# Substitutions in a minibinder against a protein-tyrosine-phosphatase

The target was a protein-tyrosine-phosphatase from Gammaproteobacteria.

Target sequence: MSDRTDAFQIDSLNVYKGGVIGLARCPGRCRLDARGHLRRRSLDKDVVTIHNWGAAAVVSLVTLSELNHLGAGSLSSALSARNIVWYHCPIKDRQAPDVRFEAEWSKIEEKLLGLLCDQRRVLLHCAAGLGRTGTVAAKLLVASGVLAPQALARVRAVRPGTVETAAQVRYLLALCDA

Starting binder sequence: MSSDEEAIAYARDRIEVGLIMLVAAGADDEIERYHRELMREAARRPPPERRRFLRAIREVFADILEARR

Structure prediction before any mutation:
């Protein structure tokens, strides 16, 4: 049981006809031992899993400080070594996407939808792969034409605990009202 | 089954991220406060969510509080 929960797991949402949005925790994220000391994991092994899953792109939703603290500071170079495009659109932990996020996101949303239309796979991650990852996964589903309440329900069905805060839920529901 | 166990596993990961951030930042003295905050959050959740969250807290903090006292 506990050994399975340590595996780097990607949960998948289908979009269009054959596109896939993946949801995961931060690749290479450190663990804690029984004494509460940091134990490194192999970032390269998790990137191999991402590669074998078929990712065309990875979007990191954590800050650079979080990447470093979680033990994934080399994520960009590890992905590049396997020809996986890396996009960085940070969101503050437990918060809804803000204007800084939207500025970065506006540069890549159309590219991500294009990949999904072409039956490619896009991985989204934050630290735990729950709040921020779930919010942006649902946002991509809305951008693909899914109504926000359905998008939220689908994301939560494939990865329990996603979209963690009321602010994140309100952000998503407001997308349809606009 | 698998949805309940998956929800517990995801909650465990979320809790562990918070601990990793504290330890990586040199804020080990905040671990007991973090545990108390998580217990308070569990108490505010509806019973099925509360049960899952309490189990996740227990699994993450098993020996950690004792080892770091």
């Amino acid at each position: 049981m506990s050994d399975r929960t340590d595996a780097f797991q990607i949960d998948s949402l289908n979009v269009y006809k054959g596109g896939v949005i993946g949801l995961a925790r931060c690749p290479g994220r450190c663990r804690l031992d029984a004494r509460g000391h940091l134990r490194r994991r192999s970032l390269d092994k998790d990137v191999v899993t991402i590669h074998n899953w078929g990712a065309a792109a990875v979007v990191s939703l954590v800050t650079l400080s979080e990447l470093n603290h979680l033990g994934a500071g080399s994520l960009s170079s590890a992905l590049s070594a396997r020809n996986i495009v890396w996009y960085h659109c940070p969101i503050k932990d437990r918060q809804a996407p803000d204007v800084r996020f939207e500025a970065e996101w506006s540069k890549i949303e159309e590219k991500l939808l294009g990949l999904l239309c072409d039956q490619r796979r896009v991985l989204l991650h934050c630290a735990a792969g729950l709040g921020r990852t779930g919010t942006v996964a649902a946002k991509l589903l809305v951008a693909s034409g899914v109504l926000a309440p359905q998008a939220l329900a689908r994301v939560r069905a494939v990865r329990p605990g996603t979209v963690e805060t009321a602010a994140q839920v309100r952000y998503l529901l407001a997308l349809c009202d606009a | 089954m698998s949805s309940d166990e998956e929800a517990i596993a995801y909650a465990r990961d979320r809790i562990e991220v918070g601990l990793i951030m504290l330890v990586a930042a040199g804020a080990d003295d905040e671990i007991e406060r973090y545990h108390r905050e998580l217990m308070r959050e569990a108490a505010r959740r509806p019973p099925p969510e509360r049960r899952r969250f309490l189990r996740a807290i227990r699994e993450v903090f098993a020996d950690i509080l004792e080892a770091r006292r």

All structures were computed, and every effect on binding is a prediction rather than a measurement.

(1) R14H+M21H was predicted to reduce affinity relative to the starting design, the initial reference. In the binder's first helix, Arg14 had formed salt bridges with target Asp93 and Glu164, while Met21 had rested against target Glu66, His69 and Leu70. Histidine, shorter and mostly uncharged, may have replaced neither well. The variant could not be placed reliably on the target, and the substitutions' separate effects were unresolved.

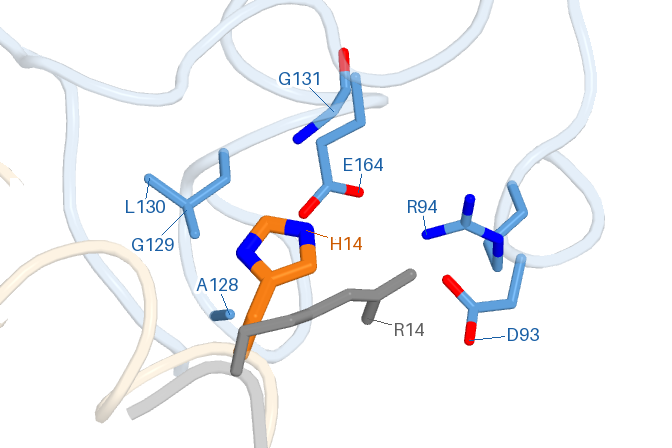
R14H overlaid on the reference pose near target Asp93, Arg94 and Glu164, with the old side chain gray, the new one orange and target residues blue. In every panel, a dashed line is a polar contact in that particular model; some don't hold up in repeat predictions, and the text doesn't count them.

(2) E6F+E16R left the design a weaker predicted binder. Binder Glu6 had only grazed the target, but Glu16 had paired with target Arg29 and Arg31 and hydrogen-bonded to the Leu32 backbone. Repulsion between arginines was a plausible cause, although the variant had no dependable binding geometry and E6F may have contributed.

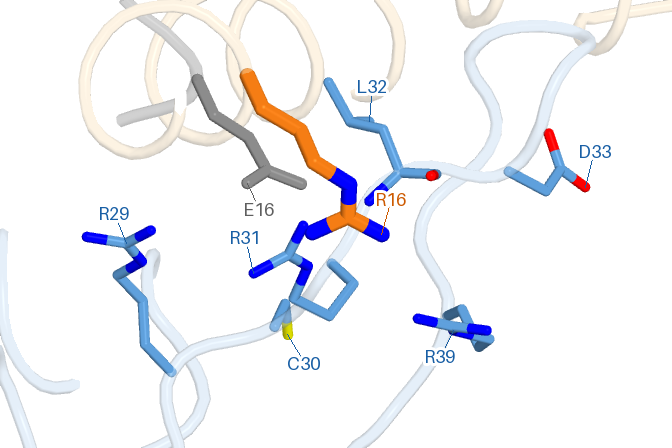
E16R overlaid on the reference pose near target Arg29, Arg31 and Leu32.

(3) Predicted binding improved after E6R. Where binder Glu6 had skimmed target Gln9 and Pro160, Arg6 lay against Pro160 and hydrogen-bonded to the Val158 backbone. Arginine's longer reach and ability to donate hydrogen bonds probably suited this site. The variant became the reference.

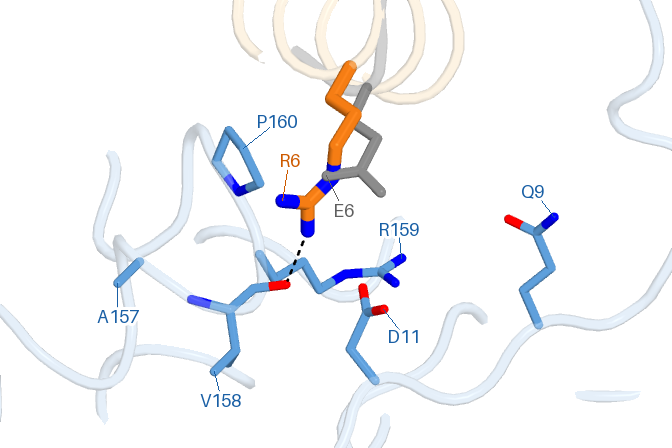
E6R with target Gln9, Asp11, Val158 and Pro160.

(4) For E5K+R14Y, binding was expected to hold. Binder position 5 made no persistent contact before or after. Binder Tyr14 lost the salt bridge to target Glu164 but lay against it and Leu130, and hydrogen-bonded to target Arg94, previously a neighbor of like charge. These changes may have offset one another. The reference was kept.

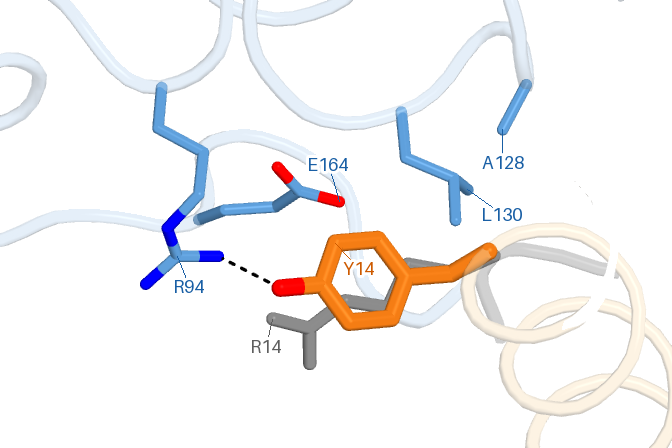
R14Y with target Arg94, Leu130 and Glu164.

(5) The R6P+I20L variant's predicted affinity decreased. Binder Pro6 lost the hydrogen bond to target Val158 and most contact with Pro160; proline can also distort a helix. Binder Leu20 exchanged target Leu38 for Arg31, while binder Glu16 lost its salt bridge to that arginine. Either substitution could have been responsible.

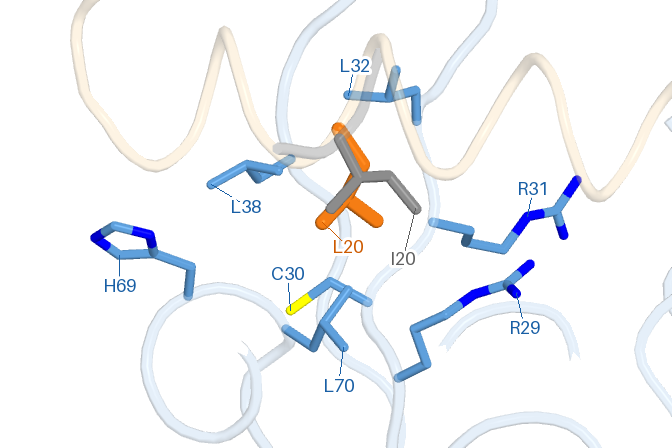
I20L with target Arg29, Cys30, Arg31, Leu32 and Leu38.

(6) S3Y was predicted to enhance affinity. Binder Ser3 had made no lasting contact, whereas Tyr3 settled against target Pro160, and binder Tyr10 gained a hydrogen bond to target Arg159. Aromatic rings fit well against proline, which probably helped extend the interface to the start of the first helix. S3Y was carried forward with E6R.

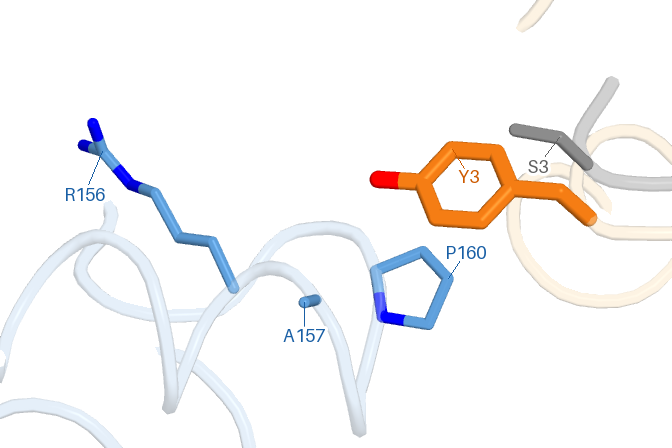
S3Y with target Arg156, Ala157 and Pro160.

(7) L19A left the design an equally good predicted binder. Shortening binder Leu19 removed most of its contact with target Leu32, but binder Val23, a helical turn away, came into contact with that residue and may have compensated. The substitution was not retained.

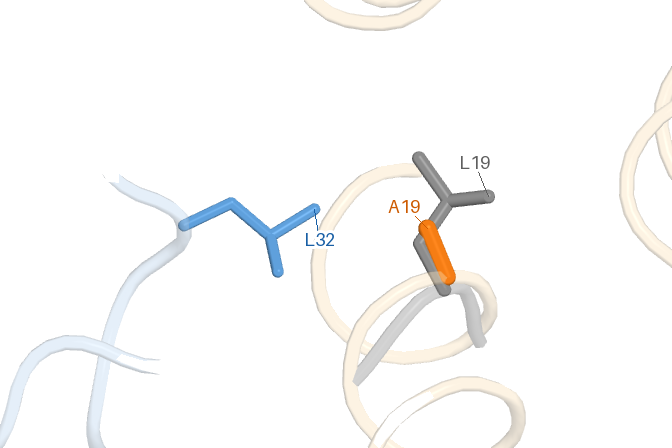
L19A with target Leu32.

(8) Predicted binding was greatly reduced after D13Y. Binder Asp13 had formed salt bridges with target Arg25 and Arg29, and with tyrosine there, no reliable complex emerged. Because this substitution stood alone, it showed position 13 to be sensitive. The basic site probably favored a compact carboxylate, although lost charge and added bulk could not be distinguished.

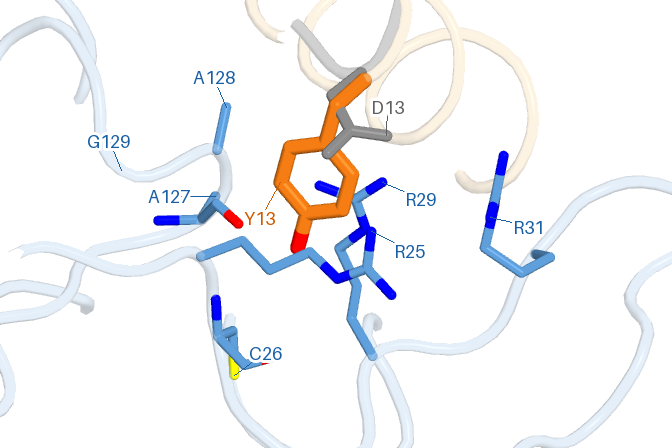
D13Y overlaid on the reference pose near target Arg25, Arg29 and Arg31.

(9) For R12E+E59L, binding was expected to rise. Binder Arg12 had only brushed target Thr5; Glu12 rested against it and formed a salt bridge with target Arg4. In the binder's third helix, Leu59 lightly touched Arg4, where Glu59 had lacked a stable partner. Binder Tyr3 also gained contact with target Ala157. A better charge match near the target's amino terminus was plausible, but neither substitution was tested alone. Both entered the reference.

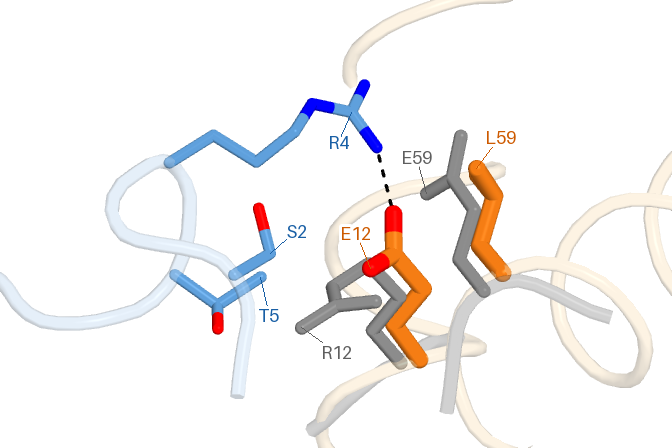
R12E+E59L with target Ser2, Arg4 and Thr5.

(10) The E12S variant's predicted affinity was maintained. Binder Ser12 gave up the contacts with target Arg4 and Thr5. Elsewhere, binder Arg14 gained a salt bridge to target Asp93, and binder Glu41 lost one to target Arg94. The Arg4 bridge thus appeared dispensable, so the preceding gain may instead have come from removing Arg12 or from E59L. The reference kept Glu12.

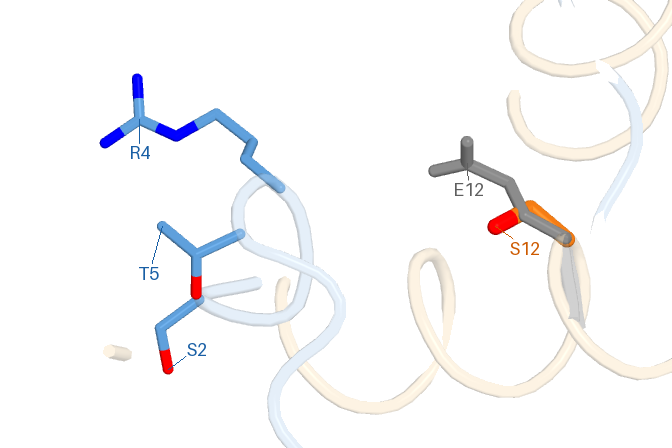
E12S with target Ser2, Arg4 and Thr5.

(11) D63F was predicted to be neutral for affinity. Asp63, in the binder's third helix, had made glancing contact with target Ala34, and Phe63 only skimmed Ala34 and Met1. The ring apparently found little surface to bury at this edge, and it was not adopted.

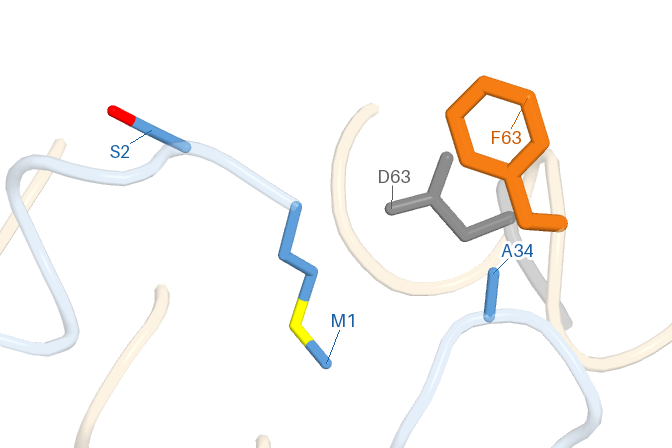
D63F with target Met1, Ser2 and Ala34.

(12) M21R left the design a weaker predicted binder. Binder Arg21 formed salt bridges with target Glu66 and Asp93, but gave up methionine's contacts with His69 and Leu70 and approached the positively charged target Arg132. Binder Ala24 also lost contact with His69. The new ion pairs apparently did not repay the lost nonpolar packing and possible repulsion.

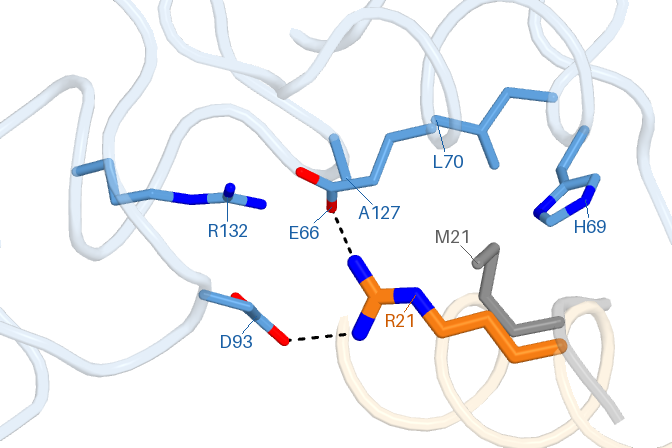
M21R with target Glu66, His69, Leu70, Asp93 and Arg132.

(13) Predicted binding was sharply reduced after Y3I+E16G. Binder Ile3 lacked tyrosine's hydrogen bond to the target Arg156 backbone and its contacts with Ala157 and Pro160. Binder Gly16 lost the salt bridges to target Arg29 and Arg31 and the hydrogen bond to Leu32, merely grazing Met1. Glycine may also have loosened the helix. The loss could not be apportioned between the substitutions.

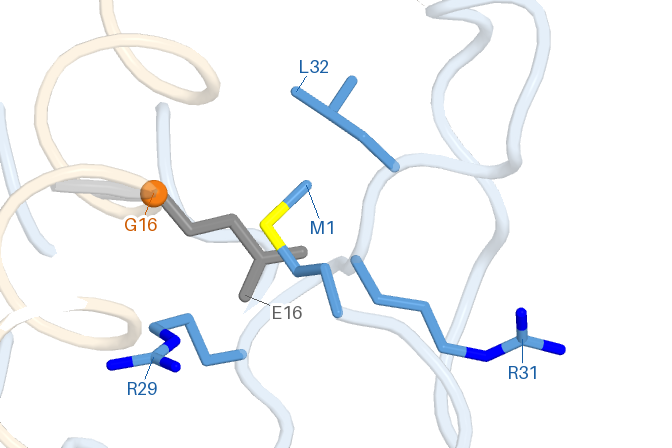
E16G with target Met1, Arg29, Arg31 and Leu32.

(14) For R6G+E16R, binding was expected to fall steeply. In the reference, binder Arg6 formed a salt bridge with target Asp11 besides contacting Val158 and Pro160. The variant removed that side chain and reversed the charge facing target Arg29 and Arg31, and it yielded no trustworthy bound structure. Every variant lacking binder Glu16 had fared worse, suggesting a need for its charge, although each carried a second substitution.

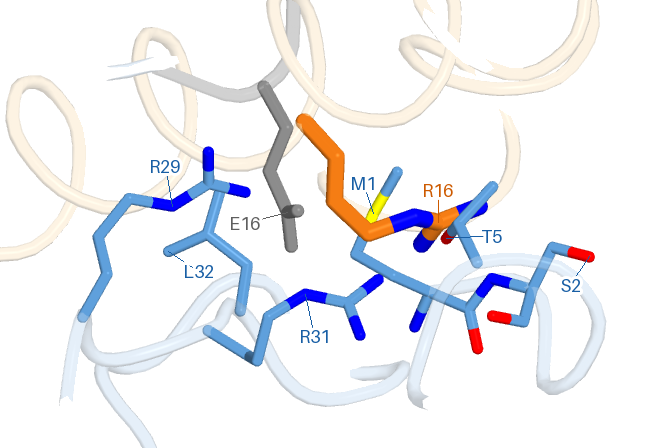
E16R overlaid on the reference pose near target Met1, Arg29, Arg31 and Leu32.

(15) The E5D variant's predicted affinity was maintained. Binder position 5 lost a backbone-mediated hydrogen bond with target Arg4, and binder Tyr3 lost contact with target Ala157. Neither interaction appeared to contribute much. The reference kept Glu5.

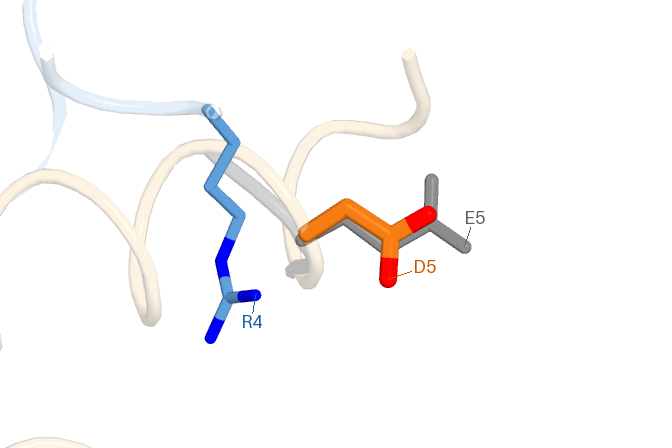
E5D with target Arg4.

(16) Y10R was predicted to be neutral for affinity. Binder Arg10 preserved the hydrogen bond to target Gln9 and the packing against Leu130, Arg159 and Pro160. It lost hydrogen bonds to Asp11 and Arg159 and sat near the like charges of Arg25 and Arg159, while binder Tyr3 disengaged from target Arg156 and Ala157. Retained packing and a salt bridge gained between binder Arg14 and target Asp93 may have compensated, but the contacts did not fully explain the tolerance. The reference kept Tyr10.

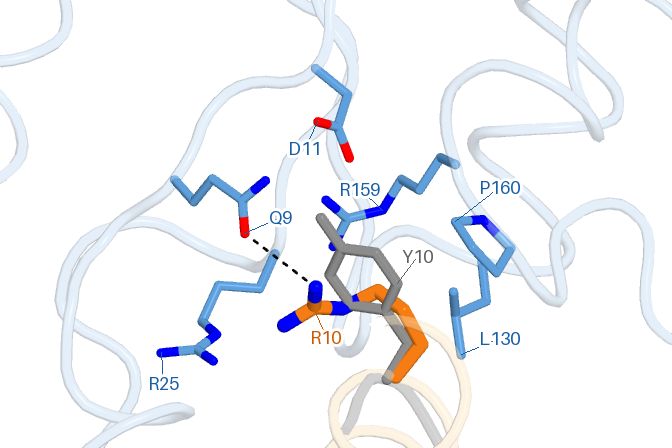
Y10R with target Gln9, Asp11, Arg25, Leu130, Arg159 and Pro160.

(17) A9Q+I20S left the design a weaker predicted binder. Binder position 9 remained at the margin, near target Thr5. Binder Ile20 had nestled among target Cys30, Arg31, Leu32 and Leu38, whereas Ser20 reached only Leu32. Binder Glu16 and Ala24 also lost their interactions with target Arg29 and His69, respectively, although binder Asp13 gained a salt bridge to target Arg31. Lost hydrophobic bulk at position 20 was the likelier cause, but it was not isolated.

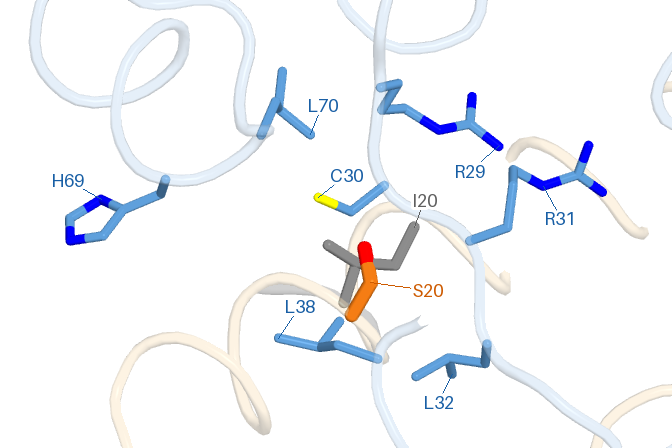
I20S with target Cys30, Arg31, Leu32 and Leu38.

The best design was variant 9, which carried S3Y+E6R+R12E+E59L. It was predicted to bind far better than the starting design, and its interface was modeled with confidence.

Final binder sequence: MSYDERAIAYAEDRIEVGLIMLVAAGADDEIERYHRELMREAARRPPPERRRFLRAIRLVFADILEARR

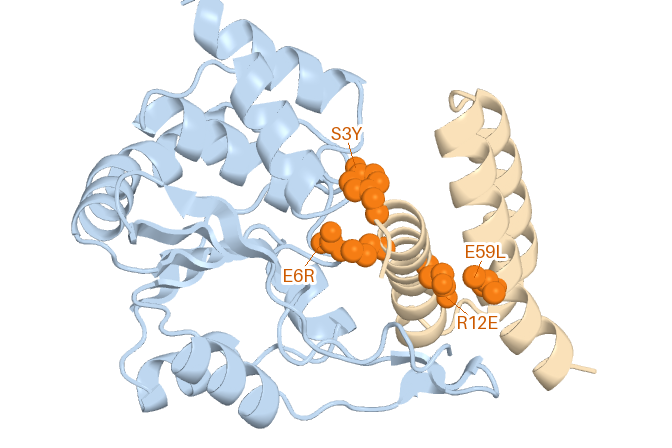
The final complex, with the target pale blue, the binder pale orange and the side chains that differ from the start shown as orange spheres.

The predictions favored an interface carried by the binder's first helix, with acidic side chains at positions 13 and 16 facing target Arg25, Arg29 and Arg31. Further along, they favored substantial nonpolar side chains: binder Ile20 against target Leu32 and Leu38, and binder Met21 against target His69 and Leu70. The evidence was direct for positions 13 and 21 and came from paired substitutions for 16 and 20. At the start of the helix, tyrosine at position 3 and arginine at position 6 each improved predicted binding, apparently by engaging target Pro160 and the nearby backbone.

Other binder positions were more permissive. Position 10 accepted tyrosine or arginine, position 12 glutamate or serine, and position 14 tyrosine alongside E5K, while positions 5, 19 and 63 tolerated the changes tried. The predictions disfavored variants that removed or reversed the acidic charges at 13 and 16, placed proline or glycine in the first helix, or traded the nonpolar packing at 20 and 21 for polar side chains, even when new salt bridges formed.